# Nanobody changes on a bacterial HepT-like domain

The nanobody covers a helical face of a bacterial HepT-like domain-containing protein. One stretch of that face, from Glu110 to Tyr120, mixes bases (Lys113, Arg115, Arg119) with rings (Phe114, His116, Phe117, Tyr120). Beside it lie Glu61, Leu65, Ser68 and Glu72 on one helix and Arg86 and Lys87 on another, with Trp80 and Glu83 in a loop. Poses and rankings here are all computer predictions, and no experiment stands behind them.

Target sequence: MKELEQIAELIGEIHKTRFMLEKIDVFYREFKESDFAVLGKKRTTGIILAEILTDFYTCVETLFLRISQFFENSLKPDKWHSELLRKMTIDIEGVRKAVISDQSYAILVELMKFRHFKRYYFEFDYDWDKLEFLEKKYNDVRYLLNKDLDAFESFLKAQNLPVYIA

Starting nanobody: QVQLQESGGGLVQAGGSLRLSCAAAGRTVDDLTIGWFRQAPGKEREFVGTMFWSDGDTYYADSVKGRFIISRDNAKNTVYLQMNSLKPEDTAVYYCAALEDTPDDNFEYQYWGQGTQVTVSS

In the starting model, the binder's Phe37 and Phe47 pack on the target's Tyr120, while its CDR2 sits over Lys113 and Phe117. Each round tests its changes together against the parent, the best design so far. A set predicted to be better becomes the next parent; otherwise the parent stays.

## Round 1: Phe52 to Trp, Tyr59 to Ile, Leu99 to Ile

In CDR2, Phe52 packs on the target's Met112, Lys113, His116 and Phe117, and Tyr59 packs on Phe117 and Lys130. Leu99, in CDR3, only grazes His116.

The predicted effect of this trio on binding is negative, so the parent stays. Trp52 keeps Lys113 and His116 but loses Met112 and Phe117, and Ile59 keeps only Phe117. Ile99 is as marginal as Leu99 was. The likely cost is lost packing in CDR2, perhaps because isoleucine has no ring to lay against Lys130.

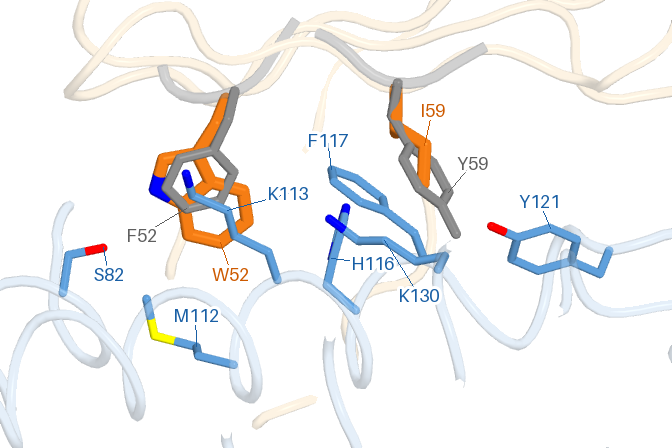
Phe52 to Trp and Tyr59 to Ile near target Lys113, His116, Phe117 and Lys130, with the old side chains gray, the new ones orange and the target's residues blue. Here and below, any dashes link polar atoms that lie close in one sampled model; the text goes by what most predictions agree on, which may be fewer bonds.

## Round 2: Asp31 to Glu, Leu99 to Ile

Asp31, in CDR1, forms a salt bridge with the target's Lys79 and packs on it. Leu99 again has only its light touch on His116.

The predicted affinity conferred by this pair equals that of the parent, which is kept. Neither new residue holds a lasting contact, although the binder's Lys65 now packs on Asp127. The Lys79 bridge therefore seems to contribute little in this pose, perhaps because such a pairing is exposed to water.

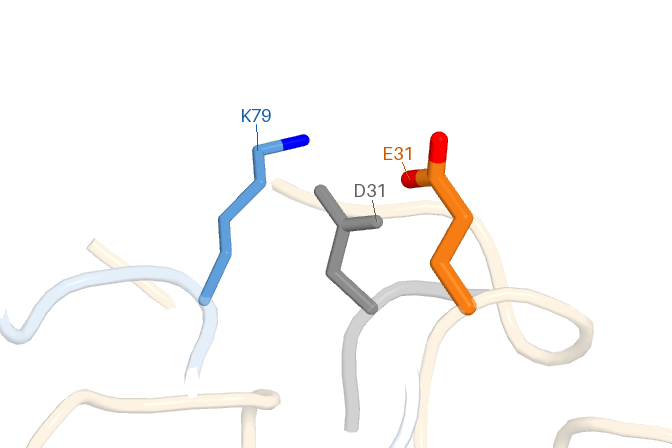
Asp31 to Glu, shown with target Lys79.

## Round 3: Thr50 to Phe, Asp57 to Arg, Tyr59 to Val

All three sit in CDR2. Thr50 packs on the target's Phe117. Asp57 bridges to Lys113, though it also lies near the like-charged Glu110. Tyr59 covers Phe117 and Lys130.

Set against the parent, the three changes are predicted to be far worse, and the parent stands. The model places the variant too uncertainly for its new contacts to be read. A plausible factor is charge: arginine at 57 would face Lys113 with the same sign.

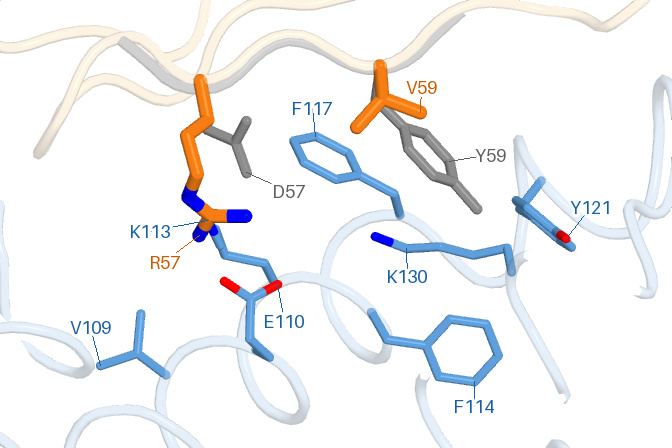
Asp57 to Arg and Tyr59 to Val, laid onto the earlier design's pose, near target Glu110, Lys113, Phe117 and Lys130.

## Round 4: Pro103 to Glu, Phe107 to Tyr

Both changes are in CDR3. Pro103 packs on the target's Trp80, and Phe107 packs on His81, Arg115 and His116.

The predicted effect on binding is positive, and this design becomes the parent. Glu103 still packs on Trp80. Tyr107 makes only light contact, but with a largely polar group: Glu61, Arg115, His116, Arg119 and Tyr120. Its added hydroxyl probably suits those surroundings better than a bare phenyl ring, though the two changes are not separated.

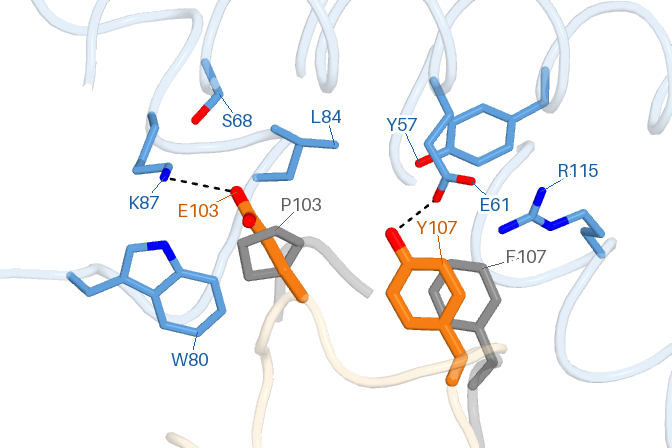
Pro103 to Glu and Phe107 to Tyr, with the old binder laid onto the new pose, near target Glu61, Trp80, Lys87 and Arg115.

## Round 5: Asp55 to Glu, Thr102 to Asn

Asp55, in CDR2, bridges to the target's Lys113 while sitting close to Glu110. Thr102, in CDR3, has no lasting contact in this parent.

The predicted affinity conferred by the pair trails that of the parent by a wide margin, so neither change is kept. No reliable placement emerges for either new side chain. Glutamate keeps the charge, so if position 55 is to blame, the extra length may be what fits poorly beside Lys113 and Glu110.

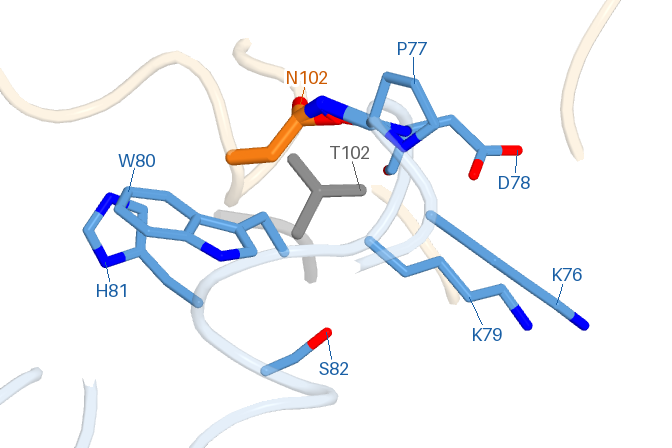
Thr102 to Asn, near target Lys79, Trp80, His81 and Ser82.

## Round 6: Asp55 to Glu, Asp57 to Pro, Asp101 to Gln

Asp55 and Asp57 both bridge to the target's Lys113 near Glu110, and Asp57 also packs on that lysine. Asp101, in CDR3, brushes Ser82.

Tested against the parent, this set is predicted to be far worse and is dropped. Again the model is too unsure of the pose to show what the new residues touch. Proline at 57 has no charge to offer Lys113, which probably hurts, but the three effects cannot be told apart.

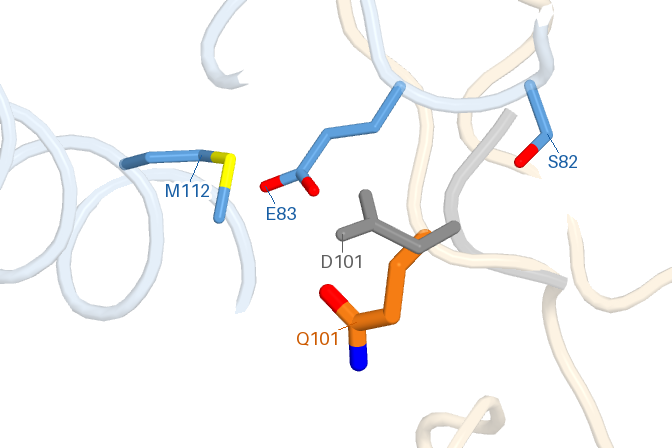
Asp101 to Gln, laid onto the earlier design's pose, near target Ser82, Glu83 and Met112.

## Round 7: Asp30 to Ser, Thr33 to Ile, Asp101 to Tyr

Asp30 and Thr33, both in CDR1, have no lasting contact with the target. Asp101 still only brushes Ser82.

The predicted effect of the three changes is positive, and the design carrying them is the new parent. The binder shifts on the surface. Tyr101 now hydrogen-bonds to Glu61 and packs on Glu83 and Met112, Ile33 packs on His116, and Ser30 stays free. Glu103 leaves Trp80. The gain plausibly comes from tyrosine combining a ring with a polar group, but Ile33 may share in it.

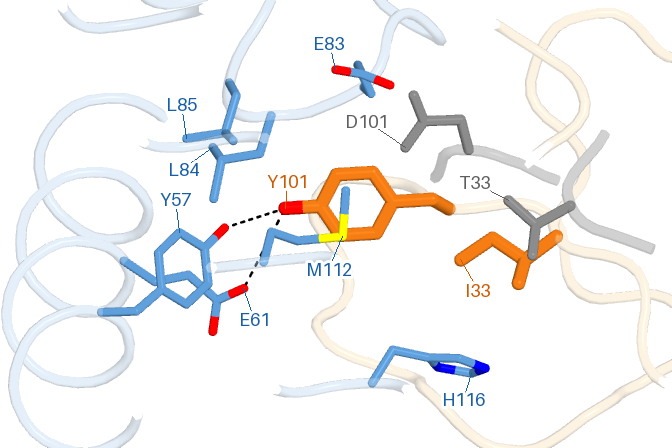
Asp101 to Tyr and Thr33 to Ile, near target Glu61, Glu83, Met112 and His116.

## Round 8: Phe52 to Lys, Tyr59 to Leu

In this parent, Phe52 packs on the target's Lys113 and His116, and Tyr59 packs on Lys113, Phe114, Phe117 and Lys130.

The predicted affinity of the double variant falls far short of the parent's, and the parent remains. The new contacts cannot be read with confidence. Lysine at 52 would bring a positive charge up to Lys113, a likely source of repulsion.

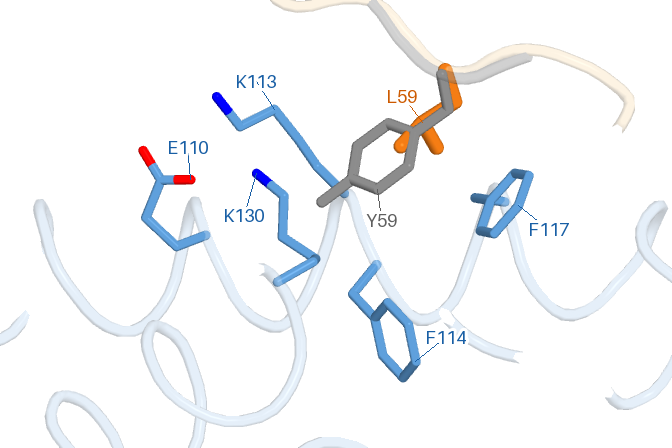
Tyr59 to Leu, laid onto the earlier design's pose, near target Lys113, Phe114, Phe117 and Lys130.

## Round 9: Ser54 to Asp, Tyr101 to Asp, Tyr107 to Phe

Ser54, in CDR2, touches nothing lastingly. Tyr101 hydrogen-bonds to the target's Glu61 and packs on Glu83 and Met112. Tyr107 also hydrogen-bonds to Glu61, packs on Glu61, Arg115 and Arg119, and has a backbone hydrogen bond to Tyr120.

Against the parent, the predicted result is far worse; nothing is carried forward. The pose shifts. Asp101 packs on Trp80, and Phe107 packs on His81 and Arg119 while keeping its backbone bond. Glu103 loses its salt bridge with Lys87. Both hydrogen bonds to Glu61 are gone, which may explain much of the drop.

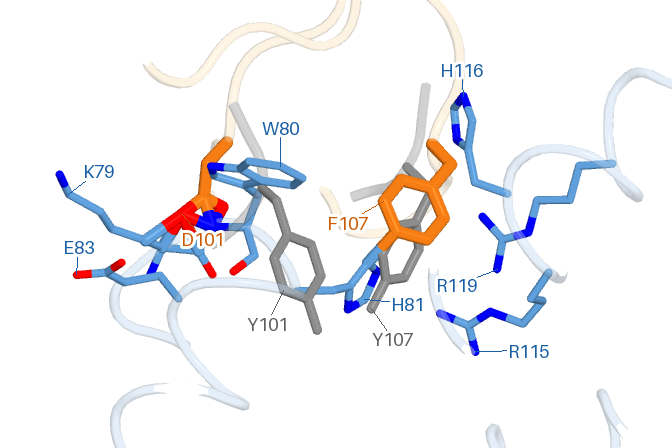
Tyr101 to Asp and Tyr107 to Phe, near target Trp80, His81, Arg115 and Arg119.

## Round 10: Ile33 to Ala, Asp55 to Ser, Tyr107 to Ala

Ile33 packs on the target's His116, Asp55 bridges to Lys113, and Tyr107 joins Glu61, Arg115 and Arg119.

The predicted effect on binding is strongly negative, and the parent is unchanged. The variant's pose is too doubtful to describe. All three replacements are small, and serine cannot supply the charge that aspartate offers Lys113, so losses at several points are likely.

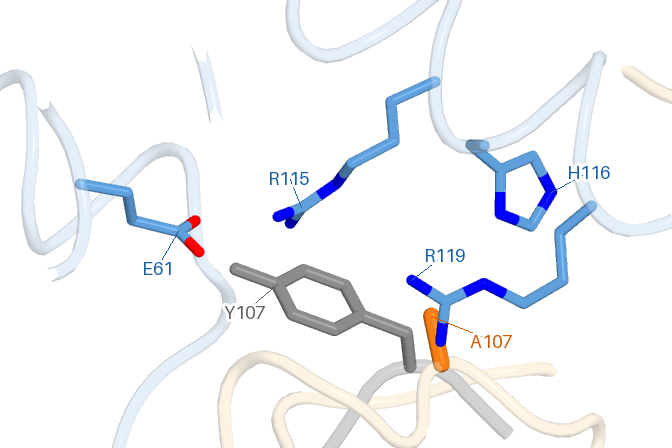
Tyr107 to Ala, near target Glu61, Arg115, His116 and Arg119.

## Round 11: Leu99 to Arg, Tyr101 to Asp, Glu103 to Tyr

Leu99 skims the target's His116. Tyr101 holds Glu61, Glu83 and Met112. Glu103 bridges to Lys87 and hydrogen-bonds to Ser68, with Glu72 uncomfortably near.

The predicted affinity conferred by these changes trails the parent's heavily, so they are discarded. Arg99 touches His116 as lightly as before. Asp101 packs on His81, and its side chain bonds to the backbone of Ser82. Tyr103 packs on Glu61, Leu65 and His81, with backbone hydrogen bonds to Lys79 and His81. These contacts do not appear to make up for losing Tyr101's ring and its bond to Glu61.

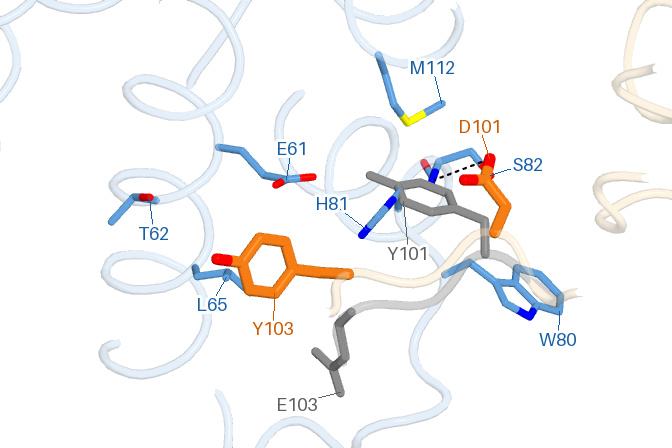
Tyr101 to Asp and Glu103 to Tyr, with the old binder laid onto the new pose, near target Glu61, Leu65, His81 and Ser82.

## Round 12: Leu32 to Phe, Ile33 to Ser, Tyr107 to Phe

Leu32, in CDR1, has no lasting contact. Ile33 packs on the target's His116, and Tyr107 bonds to Glu61 and packs beside Arg115 and Arg119.

Measured against the parent, the trio is predicted to be far worse, and the parent carries on. Phe32 and Ser33 make no lasting contact. Phe107 packs on Met112, Arg115, His116 and Arg119 and keeps the backbone bond to Tyr120, but phenylalanine has no hydroxyl for Glu61. That loss and the missing Ile33 packing are both likely contributors.

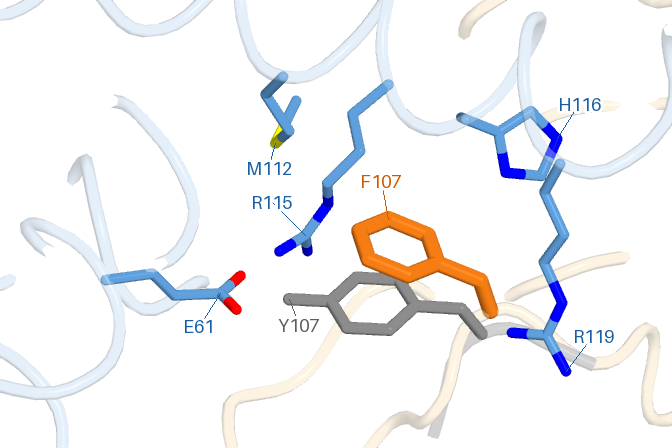
Tyr107 to Phe, near target Glu61, Met112, Arg115 and Arg119.

## Round 13: Ile33 to Ser, Tyr101 to Asp

Ile33 packs on the target's His116. Tyr101 hydrogen-bonds to Glu61 and packs on Glu83 and Met112.

The predicted effect of the pair is strongly negative, and the parent holds. The pose shifts: Ser33 packs on Phe117, while Asp101 gains hydrogen bonds with Lys79, His81 and Ser82. Asp31 bridges to Lys79. Elsewhere, Asp57 and Tyr59 lose some of their packing. The new polar contacts look favorable, so the contact list alone does not explain the size of the drop.

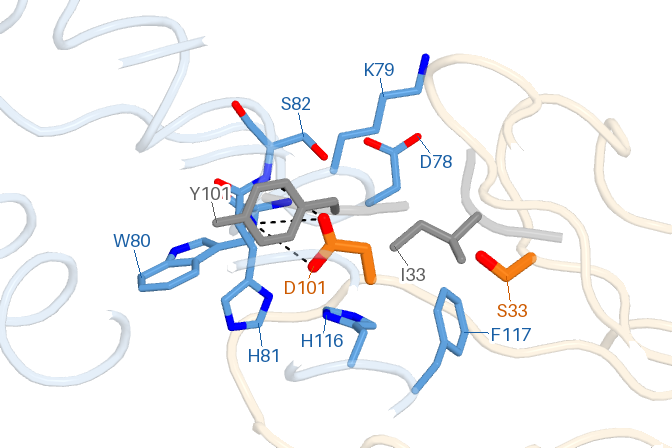
Tyr101 to Asp and Ile33 to Ser, near target Lys79, His81, Ser82 and Phe117.

## Round 14: Ile33 to His, Glu108 to Leu

Ile33 packs on the target's His116. Glu108, in CDR3, lightly touches Arg119 and Tyr120.

The predicted affinity conferred by the two changes is far below the parent's, and neither is kept. His33 only skims His116, and Leu108 reaches only Tyr120. Leucine has no charge to offer Arg119, which may matter, as may the weaker packing at 33.

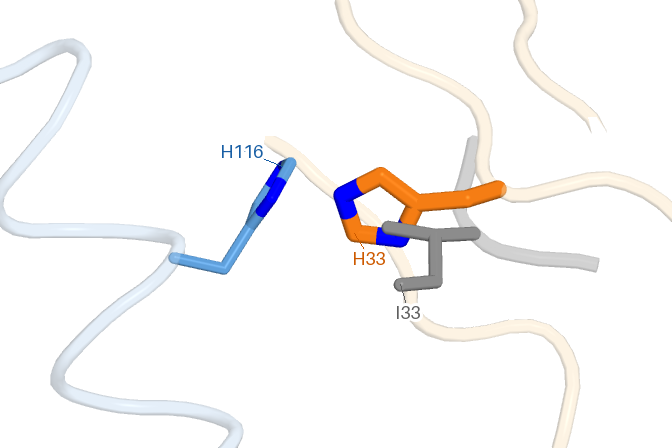
Ile33 to His, beside target His116.

## Round 15: Tyr59 to Arg, Glu103 to Thr, Tyr107 to Lys

Tyr59 packs on the target's Lys113, Phe114, Phe117 and Lys130. Glu103 bridges to Lys87 and bonds to Ser68. Tyr107 bonds to Glu61 and packs near Arg115 and Arg119.

Compared with the parent, the set is predicted to be equivalent, so the parent stays in place. Arg59 forms a salt bridge with Glu110 and packs on Phe117, though it sits near the like-charged Lys130. Thr103 grazes Leu65, and Lys107 grazes Arg119. The new bridge to Glu110 may offset what the other two positions give up.

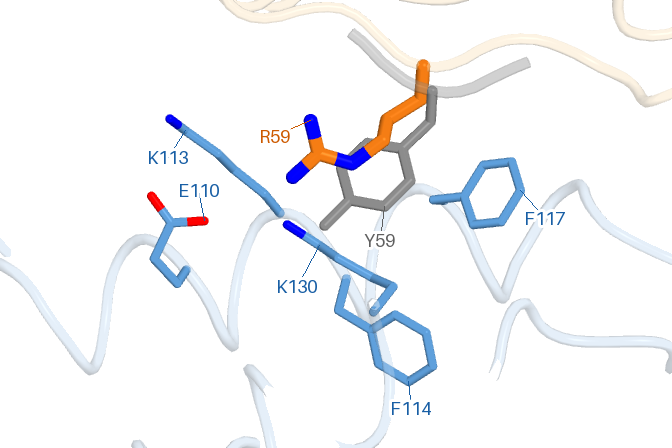
Tyr59 to Arg, near target Glu110, Lys113, Phe117 and Lys130.

## Round 16: Phe52 to Tyr, Tyr107 to Gly, Tyr109 to Arg

Phe52 packs on the target's Lys113 and His116. Tyr107 bonds to Glu61. Tyr109, also in CDR3, hydrogen-bonds to His116 and packs on His116 and Tyr120.

The predicted effect on binding is strongly negative, and the parent is retained. The model gives no trustworthy view of the new contacts. Glycine at 107 has no side chain to reach Glu61, a probable part of the loss.

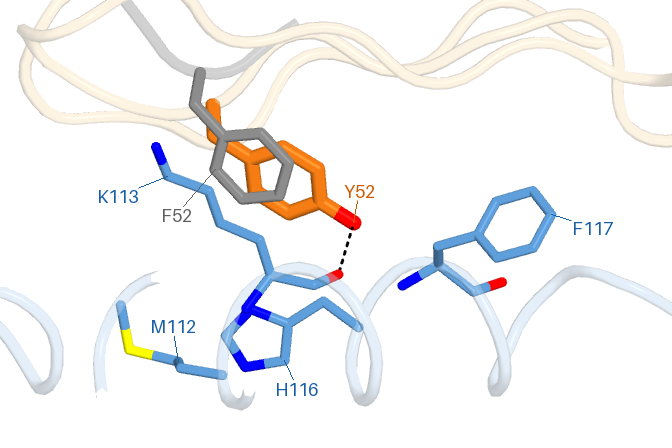
Phe52 to Tyr, near target Met112, Lys113, His116 and Phe117.

## Round 17: Asp31 to Pro, Tyr109 to Ile

In this parent, Asp31 bridges to the target's Arg86. Tyr109 bonds to His116 and packs on it and on Tyr120.

The predicted affinity conferred by this pair trails the parent's by a large margin, and both changes are rejected. The binder adopts a different pose in which neither Pro31 nor Ile109 has a lasting contact. Proline cannot replace the charge, and isoleucine lacks both ring and hydroxyl, so either could have loosened the original fit.

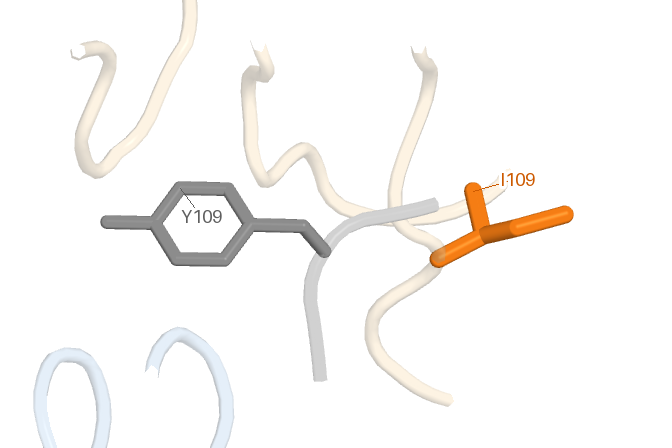
Tyr109 to Ile, with the old binder laid onto the new pose, where no target residue lies close enough to be drawn.

## Round 18: Tyr59 to Trp, Tyr101 to Trp, Tyr109 to Val

Tyr59 covers the target's Lys113, Phe114, Phe117 and Lys130. Tyr101 bonds to Glu61 and packs on Glu83 and Met112. Tyr109 bonds to His116 and packs against Tyr120.

Against the parent, these changes are predicted to be far worse, and the parent is kept. The pose shifts. Trp59 packs only on Phe117, Trp101 moves to Trp80, His81, Ser82 and His116, and Val109 has no lasting contact. Valine's lack of a ring or polar group probably costs the contacts with His116 and Tyr120.

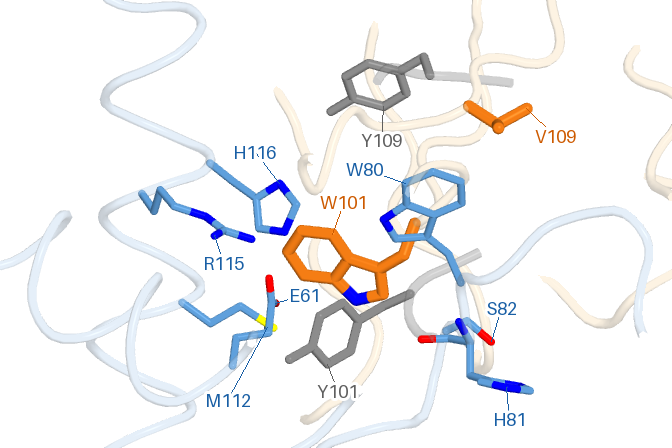
Tyr101 to Trp and Tyr109 to Val, with the old binder laid onto the new pose, near target Glu61, Trp80, His81 and His116.

## The best design

The best design is the parent set in round 7. It carries Asp30 to Ser, Thr33 to Ile, Asp101 to Tyr, Pro103 to Glu and Phe107 to Tyr. It is predicted to be far better than the start, with moderate confidence in its modelled interface.

Final nanobody: QVQLQESGGGLVQAGGSLRLSCAAAGRTVSDLIIGWFRQAPGKEREFVGTMFWSDGDTYYADSVKGRFIISRDNAKNTVYLQMNSLKPEDTAVYYCAALEYTEDDNYEYQYWGQGTQVTVSS

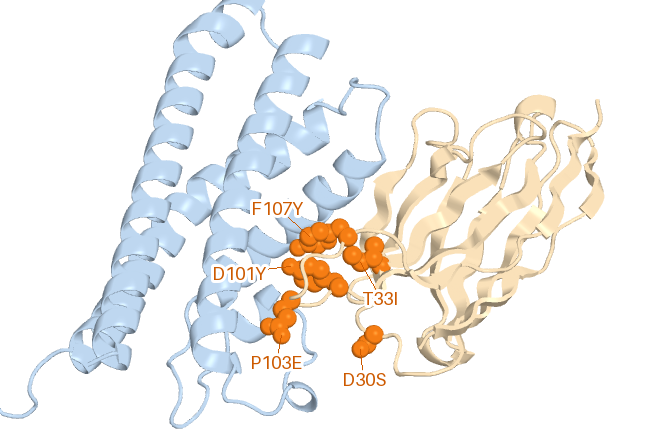
The whole final complex, with the target pale blue, the binder pale orange and the side chains that differ from the start as orange spheres.

## What this target wants from a binder

The predictions favor a CDR3 rich in tyrosine. At 101, tyrosine is the best choice seen: sets that return it to aspartate or make it tryptophan all fall far behind. At 107, tyrosine also does well beside Glu61 and the arginines. Sets with phenylalanine, alanine or glycine there drop sharply, yet one with lysine holds level, so the ring is not strictly required. Tyr109 is best left alone, since every set with arginine, isoleucine or valine in its place does far worse.

In CDR2, they favor keeping Phe52, as sets with tryptophan, tyrosine or lysine all lose ground. Asp55 and Asp57 suit Lys113, and no set that alters either one does well. Tyr59 should stay broad and aromatic against Phe117 and its neighbors. Aliphatic replacements and tryptophan appear only in losing sets, while arginine, able to pair with Glu110, is tolerated once.

In CDR1, isoleucine at 33 is the favored packing partner for His116; sets with alanine, serine or histidine fare far worse. Glutamate at 103 can pair with Lys87 but does not look essential, since a set with threonine there matches the parent.

What to avoid is positive charge facing Lys113, small side chains where a tyrosine reaches Glu61, and the assumption that more hydrogen bonds mean a better design. Almost all these changes were tested in company, so each lesson about a single position remains provisional.